# Substitutions in a minibinder against an M24 family metallopeptidase

The target is an M24 family metallopeptidase from Burkholderiaceae.

Target sequence: MLQKGDLLAFDTDMVGPYGYCSDISRTWLVGDSRPSDEQRKLYELAYSQVHYNMDLLRPGMTFKEFADRAWTIPDQYIKNRYCCLAHGIGMVDEYPSIAHQADWDSAGYDGRFEAGMTVCVESYIGAEGGTEGVKLEQQVVIGERGCVSLTGCGFETDWL

Starting binder: GILRITVVIRGETLVAEAGITEEEAHSKEAVRRIIRRLLQELLAEYPNLMSEEIIDLPINKLFN

This is the structural model for those sequences.
């Protein structure tokens, strides 16, 4: 049943015959409602997670270094974290997949970011025991002075 | 190529996908049209969860 003020998460991905991939996620409110204080908090944390991790990316950084330095997920949200911090995009849809530090022993494998790599930086914030969450994902290319966004689709900065 | 959309609302995950040509993938107007088509398919399949408001929201945000 549709309700005004529900969160809507929307993900689009596109894979072309020559390895062109696009993968972005946004979360919005249904209707013209203002977000609740809790919805704003979830969004602010997800926004912080994705942008903090985007700002870490540099050529030469290893996946382990990225995982060790990534935005610290508060304890109440860590159980519902997304399955990876970031993943590659191109001819192989999600390779490499960069494990969270918490998952490193079971799912981590090391490697190194290089200039020109295209990655999707992932975020999900949902409280343990809660029914709502915010998913954000940004596609970037890694450059010598940091990453550059590949999409013009903005974030809900008025909620921050 | 394949274009896939995933919509999550009130804990329900809805997925639709379509074939897309390389020419279509480089056209904002073509991608918009395909996404709207996929959202219309979800409306027809899940009328208790989808509505014109939910269909219009991604279109207005992504292509505005």
């Amino acid at each position: 049943m549709l309700q005004k003020g529900d969160l809507l998460a929307f993900d689009t991905d596109m894979v072309g015959p020559y390895g062109y991939c696009s993968d972005i996620s946004r979360t919005w409110l249904v209707g013209d409602s203002r977000p609740s204080d809790e919805q704003r908090k979830l969004y602010e944390l997800a926004y912080s997670q994705v942008h903090y991790n985007m700002d870490l990316l540099r050529p030469g950084m290893t996946f382990k270094e990225f995982a060790d330095r990534a935005w610290t997920i508060p304890d109440q949200y860590i159980k519902n974290r997304y399955c990876c911090l970031a993943h590659g995009i191109g001819m192989v849809d999600e390779y490499p997949s960069i494990a969270h530090q918490a998952d490193w022993d079971s799912a981590g494998y090391d490697g190194r970011f290089e200039a020109g790599m295209t990655v999707c930086v992932e975020s999900y914030i949902g409280a343990e025991g809660g029914t709502e969450g915010v998913k954000l994902e940004q596609q970037v290319v890694i450059g010598e002075r940091g990453c550059v966004s590949l999409t013009g689709c903005g974030f809900e900065t008025d909620w921050l | 190529g394949i274009l896939r959309i995933t919509v999550v609302i009130r804990g329900e995950t809805l997925v639709a996908e379509a074939g897309i040509t390389e020419e279509e993938a480089h056209s904002k107007e073509a991608v918009r049209r395909i996404i709207r088509r996929l959202l219309q398919e979800l409306l027809a399949e899940y009328p208790n969860l989808m509505s014109e408001e939910i269909i219009d929201l991604p279109i207005n945000k992504l292509f505005n």

Nothing here has been assayed; all structures and effects on binding are a model's predictions.

## p.Pro58Val

How does binding shift, if at all, with p.Pro58Val?

Predicted binding shifts upward, so this variant becomes the incumbent, the design on which further substitutions are made. In the binder's third helix, valine rests against the target's Phe10 and Trp28, as proline did. It may suit the helix better because it restores a backbone NH. Elsewhere, binder Ala25, His26 and Lys28 gain contacts with the target loop bearing Tyr18 and Tyr20, while binder Leu3 and Leu57 lose packing.

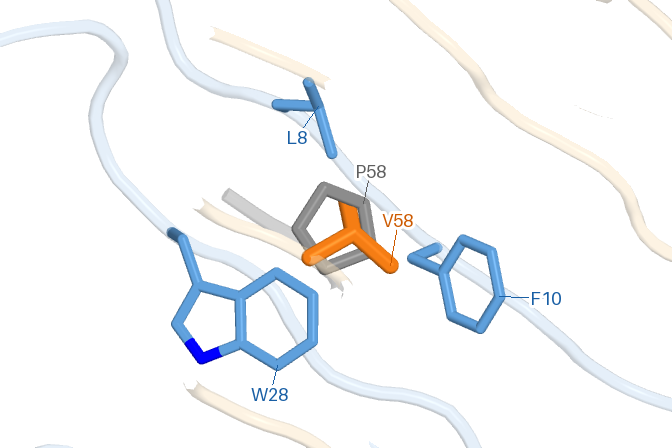
The p.Pro58Val site, with the old side chain gray, the new one orange, and target Leu8, Phe10 and Trp28 blue. These views use one predicted model apiece and draw its polar contacts as dashes; the discussion ignores those that don't recur across predictions.

## p.Arg4His

Does p.Arg4His help, hurt, or do neither?

It is predicted to be neutral, and the incumbent stays. Histidine, in the binder's first strand, keeps the backbone hydrogen bond and packing with target Asp13 but gives up arginine's salt bridge. That charge pair appears dispensable.

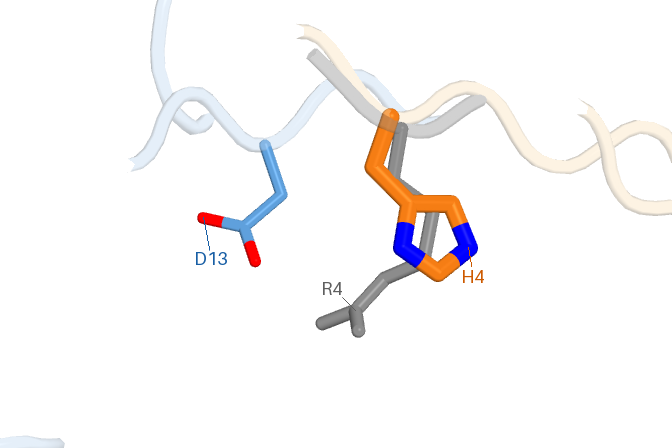
The p.Arg4His substitution beside target Asp13.

## p.Glu12Lys

Does p.Glu12Lys make the binder stick better?

No, modelled binding stays roughly where it was, and Glu12 is kept. Neither side chain at this second-strand position holds a lasting contact with the target, which probably explains why reversing the charge matters so little.

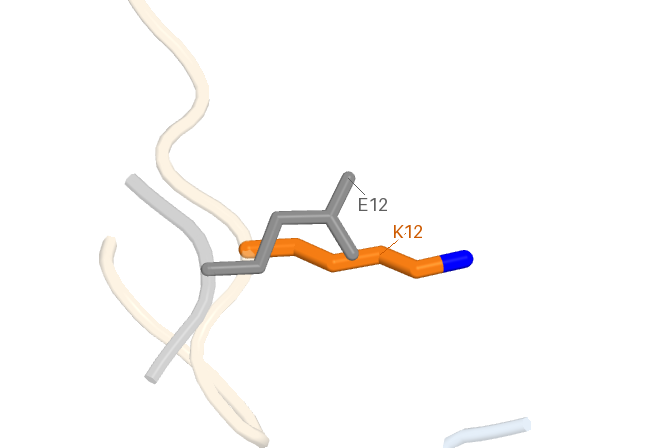
The p.Glu12Lys site, with no target residue near enough to draw.

## p.Gly1Pro and p.Val8Asp

How does p.Gly1Pro with p.Val8Asp compare with the incumbent?

The variant is expected to match it and is set aside. At the start of the first strand, proline packs against target Met14, whereas glycine only grazed target Val15 and Pro17. Further along, binder Asp8 keeps valine's backbone hydrogen bond to target Ala9, a bond that needs no particular side chain. Lost contacts with target Met1 and Leu2 may offset any gain.

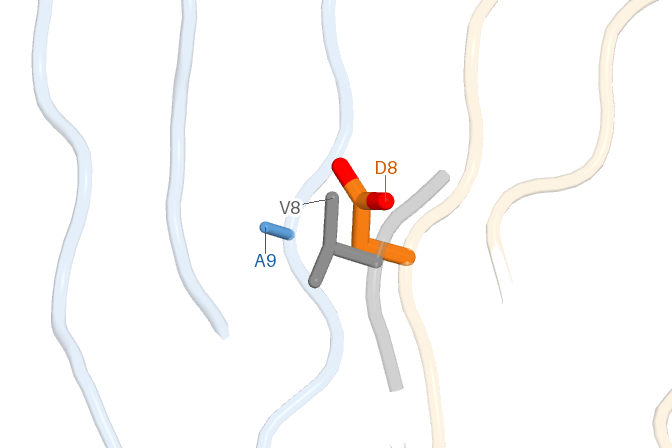
The p.Val8Asp substitution beside target Ala9.

## p.Leu39Tyr

Which way, if any, does binding move with p.Leu39Tyr?

It moves sharply downward in the prediction, so Leu39 stays. This second-helix leucine hardly reaches target Phe10, while tyrosine packs against it. The added contact does not explain the drop; perhaps the larger, hydroxyl-bearing ring crowds the binder's own core.

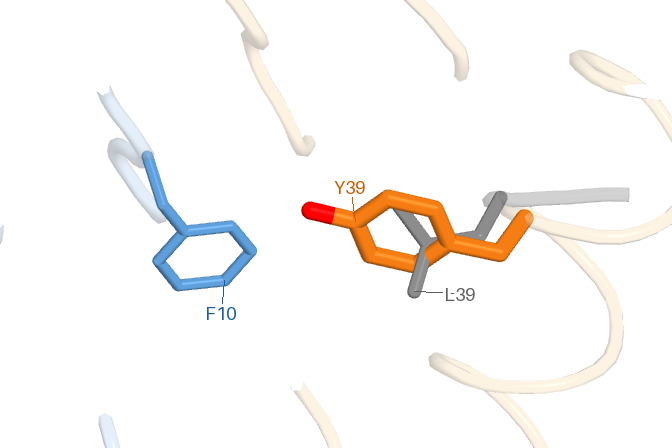
The p.Leu39Tyr substitution with target Phe10.

## p.His26Tyr

Is p.His26Tyr helpful, harmful or neutral?

It is computed to be neutral and is not retained. Tyrosine, in the first helix, preserves histidine's hydrogen bond to the backbone of target Tyr18 and adds packing against target Tyr18 and Gly19. Packing lost at target Asp13 and Cys21 may cancel the benefit.

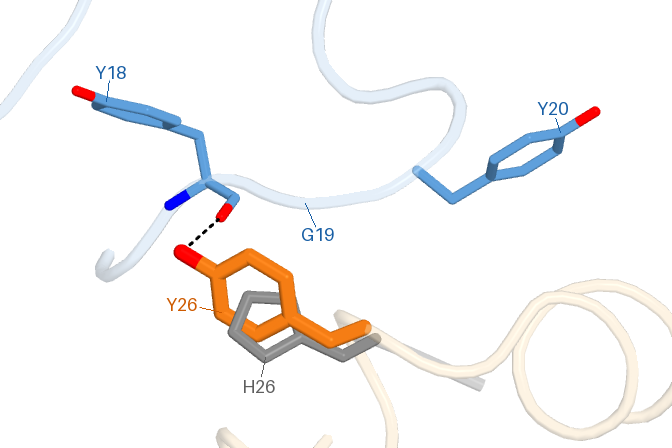
The p.His26Tyr substitution with target Tyr18, Gly19 and Tyr20.

## p.Arg4Lys

Does the binder hold the target more tightly with p.Arg4Lys?

No, predicted binding is about the same, and Arg4 remains. Lysine keeps the backbone hydrogen bond and salt bridge to target Asp13 but loses the packing. Together with the histidine variant, this suggests that the backbone pairing matters more here than either side-chain contact.

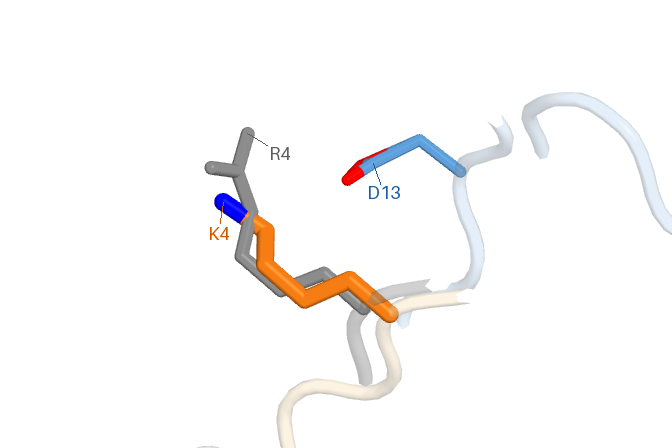
The p.Arg4Lys substitution beside target Asp13.

## p.Leu62Met

How does p.Leu62Met fare against the incumbent?

It probably matches it in modelled binding, so Leu62 stays. Both side chains reach from the third helix to target Phe10 and Trp28, and methionine trades target Cys21 for Ile24. This hydrophobic patch seems to accept either nonpolar shape.

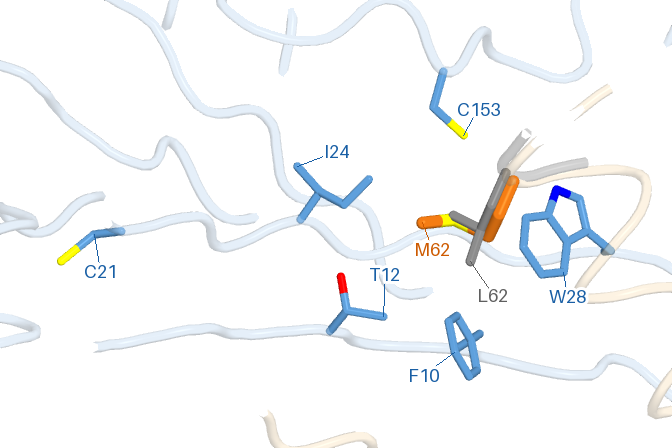
The p.Leu62Met substitution among target Phe10, Thr12, Cys21, Ile24, Trp28 and Cys153.

## p.Glu53Asp and p.Val58Ile

Does binding shift when p.Glu53Asp accompanies p.Val58Ile?

No appreciable shift is predicted, and neither third-helix substitution is kept. The shorter aspartate loses glutamate's faint contact with target Gly31. Isoleucine keeps valine's contacts with target Phe10 and Trp28 and also reaches Leu8. A larger branched side chain seems to fit, although the two effects cannot be separated.

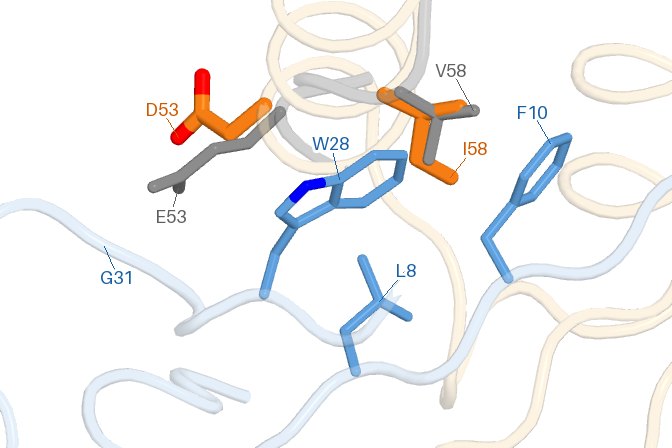
The p.Val58Ile and p.Glu53Asp substitutions with target Leu8, Phe10, Trp28 and Gly31.

## p.Leu3Pro

Would you rate p.Leu3Pro as a help, a hindrance or neither?

Neither, according to the prediction, and Leu3 remains. Proline packs against target Met14, which leucine only brushed. However, binder Ile2 loses its backbone hydrogen bond to target Val15, and binder Arg4 its salt bridge. Proline may distort this end of the first strand, with new packing by binder His26 compensating.

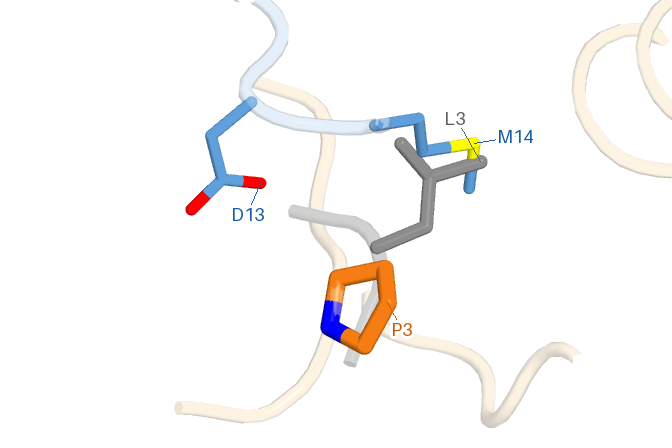
The p.Leu3Pro substitution with target Asp13 and Met14.

## p.Ile5Asn and p.Ile20Leu

Do p.Ile5Asn and p.Ile20Leu together improve the binder's grip?

No, they make predicted binding far worse, and both are dropped. Binder Ile5, in the first strand, packed against target Phe10, and binder Ile20, in the second, against target Met14. Now the binder shifts position: asparagine merely skims target Leu2, Asp6 and Leu7, leucine has no stable contact, and the backbone bonds to target Asp13 and Val15 disappear. Lost hydrophobic anchoring could be responsible, but neither substitution can be blamed alone.

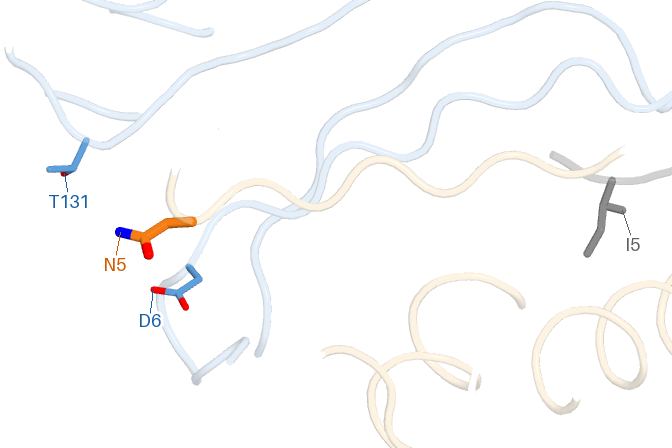
The p.Ile5Asn site with target Asp6 and Thr131, the old binder superimposed on the new pose.

## p.Gly11Ala

How does p.Gly11Ala measure up to the incumbent?

It is predicted to underperform badly, so Gly11 stays. The glycine makes no persistent target contact, yet with alanine the binder cannot be placed reliably on the target. The loop between the first two strands may need backbone angles that glycine adopts easily and alanine resists.

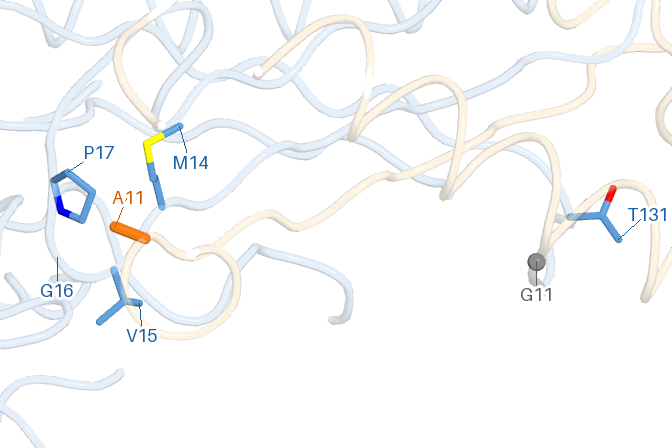
The p.Gly11Ala variant overlaid on the earlier design's pose, with target Met14, Val15, Gly16, Pro17 and Thr131.

## p.Arg33Lys

What shift in binding, if any, follows p.Arg33Lys?

Essentially none is computed, and the incumbent stands. This second-helix position keeps its positive charge and engages the target with neither side chain. Binder Arg4 loses its salt bridge to target Asp13, again without evident cost.

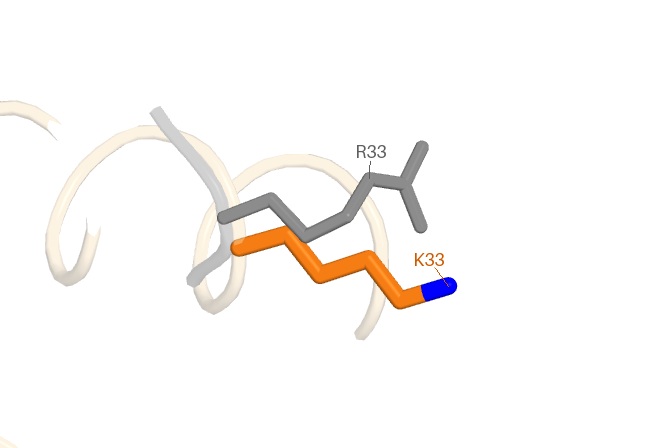
The p.Arg33Lys site, with no target residue close enough to show.

## p.Val8Asp and p.Ile9Leu

Does pairing p.Val8Asp with p.Ile9Leu help, hurt, or change nothing?

It helps predicted binding, and this variant becomes the incumbent. Binder Asp8 preserves the first strand's backbone bond to target Ala9. Binder Leu9 packs against target Leu8, where isoleucine touched both Leu2 and Leu8. These contacts do not explain the gain. Since p.Val8Asp was neutral alongside p.Gly1Pro, leucine's shape may matter, but no variant isolates it.

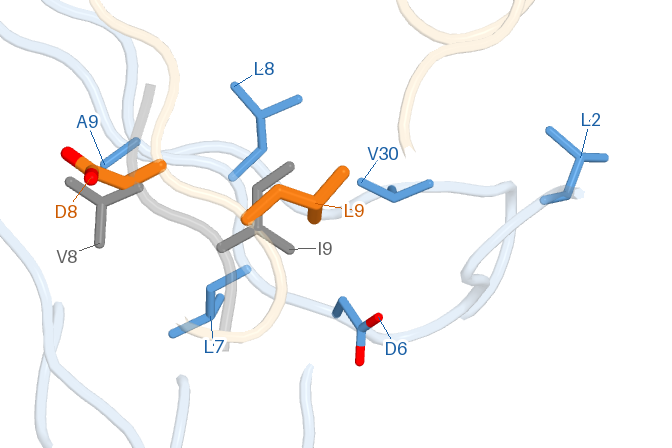
The p.Ile9Leu and p.Val8Asp substitutions with target Leu2, Asp6, Leu7, Leu8, Ala9 and Val30.

## p.Leu9Ile and p.Lys28Gln

Does the binder stick better with p.Leu9Ile and p.Lys28Gln?

No, modelled binding worsens, so Leu9 and Lys28 remain. Isoleucine contacts target Asp6 in place of Leu8, a poorer partner for a nonpolar side chain. In the second helix, glutamine loses lysine's packing against target Tyr20, and binder Ala25 and His26 lose their hydrogen bonds to the same loop. Either substitution, or both, could account for the decline.

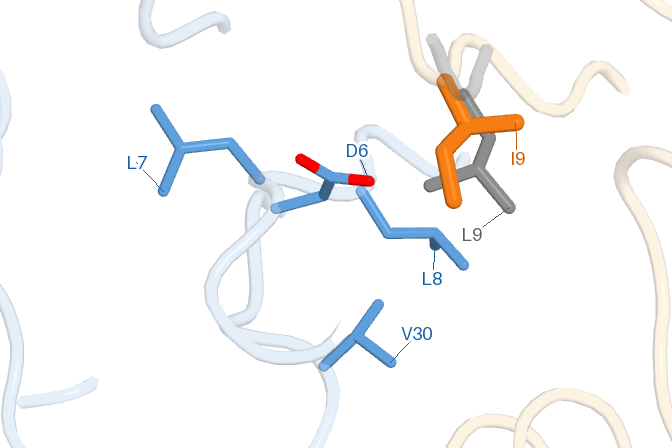
The p.Leu9Ile substitution with target Asp6, Leu7, Leu8 and Val30.

## p.Leu49Ile

Where does p.Leu49Ile stand relative to the incumbent?

It is expected to outperform it and takes its place. Neither residue at this binder loop position has a sustained target contact, so the interface offers no explanation. Isoleucine branches closer to the backbone and might steady the loop leading into the third helix.

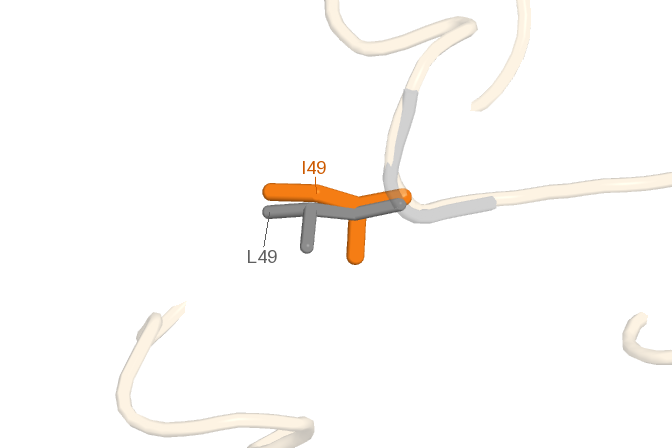
The p.Leu49Ile site, with no target residue within drawing range.

## p.Ile35Phe

How, if at all, does p.Ile35Phe move binding?

Predicted binding moves downward, and Ile35 is kept. Isoleucine, in the second helix, lightly touches target Phe10 and Thr12; phenylalanine packs against target Thr12 and Cys21, while binder Arg10 loses contact with target Gln3. As at binder position 39, an aromatic ring may be too bulky despite the contacts it adds.

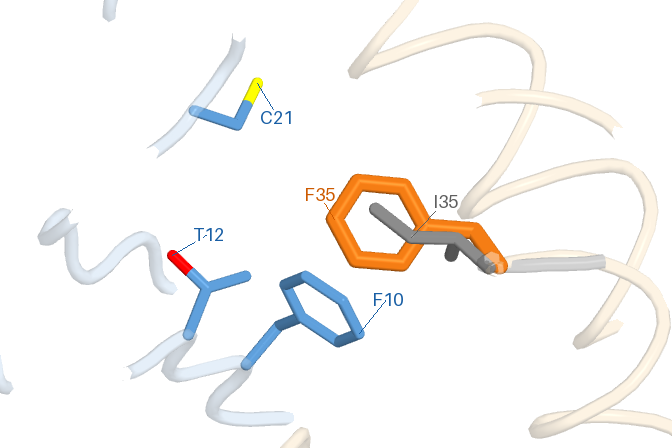
The p.Ile35Phe substitution with target Phe10, Thr12 and Cys21.

## p.Ile5Gln and p.Asp8Glu

Are p.Ile5Gln and p.Asp8Glu together helpful, harmful or neutral?

They are modelled as neutral and are not carried forward. Glutamine packs against target Phe10 as isoleucine did, so polarity at binder position 5 is unlikely by itself to explain the asparagine variant. Glutamate keeps the backbone bond to target Ala9 but brings its negative charge near target Asp11. New contacts with target Met14, Gly19 and Tyr20 may balance any repulsion.

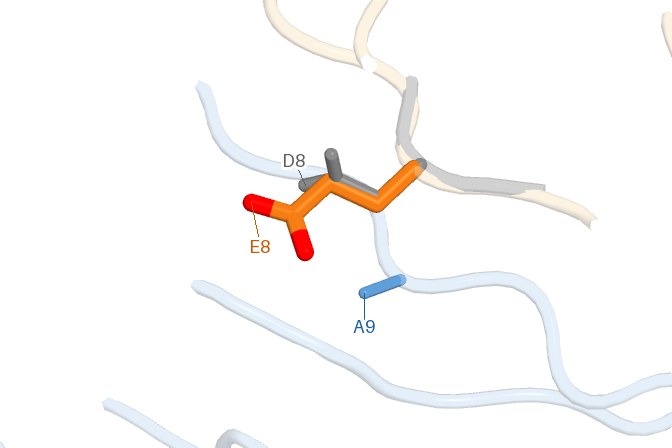
The p.Asp8Glu substitution beside target Ala9.

## p.Val58Ser

Does p.Val58Ser strengthen binding?

No, it is predicted to weaken it, and Val58 stays. Serine still touches target Phe10 but loses Trp28, and binder Glu22, Ala25 and His26 lose contacts with the target loop from Pro17 to Tyr20. A small polar side chain probably covers the aromatic patch less well than valine or isoleucine.

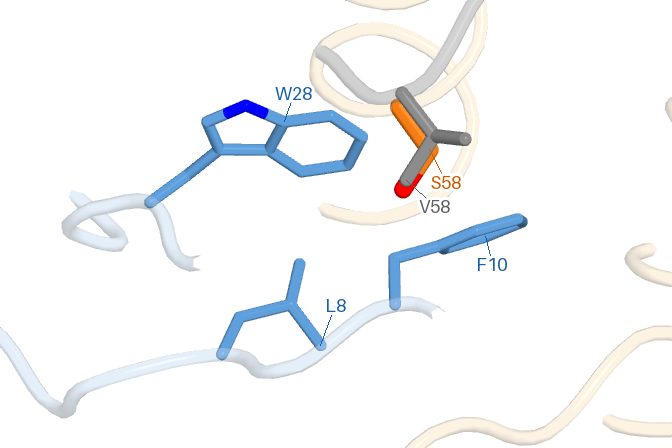
The p.Val58Ser substitution with target Leu8, Phe10 and Trp28.

## The design with p.Val8Asp, p.Ile9Leu, p.Leu49Ile and p.Pro58Val

The best design overall carries these four substitutions. It is predicted to bind far better than the starting binder, and its interface is modelled with confidence.

Final binder: GILRITVDLRGETLVAEAGITEEEAHSKEAVRRIIRRLLQELLAEYPNIMSEEIIDLVINKLFN

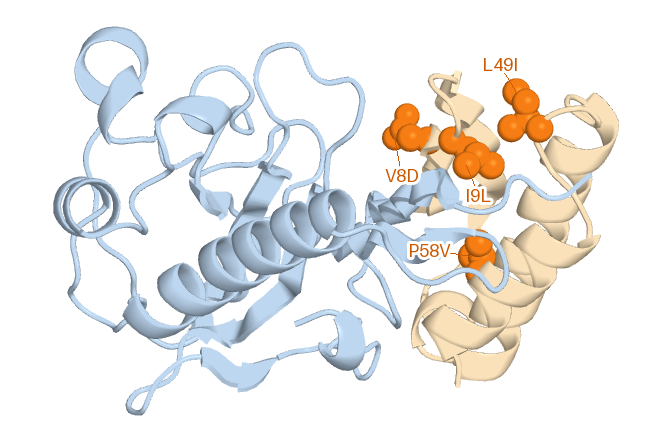
The whole final complex, with the target pale blue, the binder pale orange, and side chains that differ from the start as orange spheres.

The predictions favor a binder whose first strand pairs with the target's strand, joining the backbones of binder residues 2, 4, 6 and 8 to target Val15, Asp13, Asp11 and Ala9. Side chains at binder positions 4 and 8 have some freedom, and a salt bridge to target Asp13 appears optional.

Beside that pairing, they favor medium-sized nonpolar side chains over target Leu8, Phe10 and Trp28: valine or possibly isoleucine at binder position 58, leucine or methionine at 62, and leucine at 9, in company with Asp8. Binder position 5 seems to need a side chain that maintains packing against target Phe10. The best design also holds the target's Pro17 to Tyr20 loop through its own Glu22, Ala25, His26 and Lys28, and away from the interface it prefers Gly11 and Ile49.

In the binder, the predictions argue against proline or serine at 58, aromatic bulk at 35 or 39, alanine at 11, and the pairings of Asn5 with Leu20 and Ile9 with Gln28. Added contacts alone do not ensure better predicted binding, probably because each side chain must also suit the binder's own fold.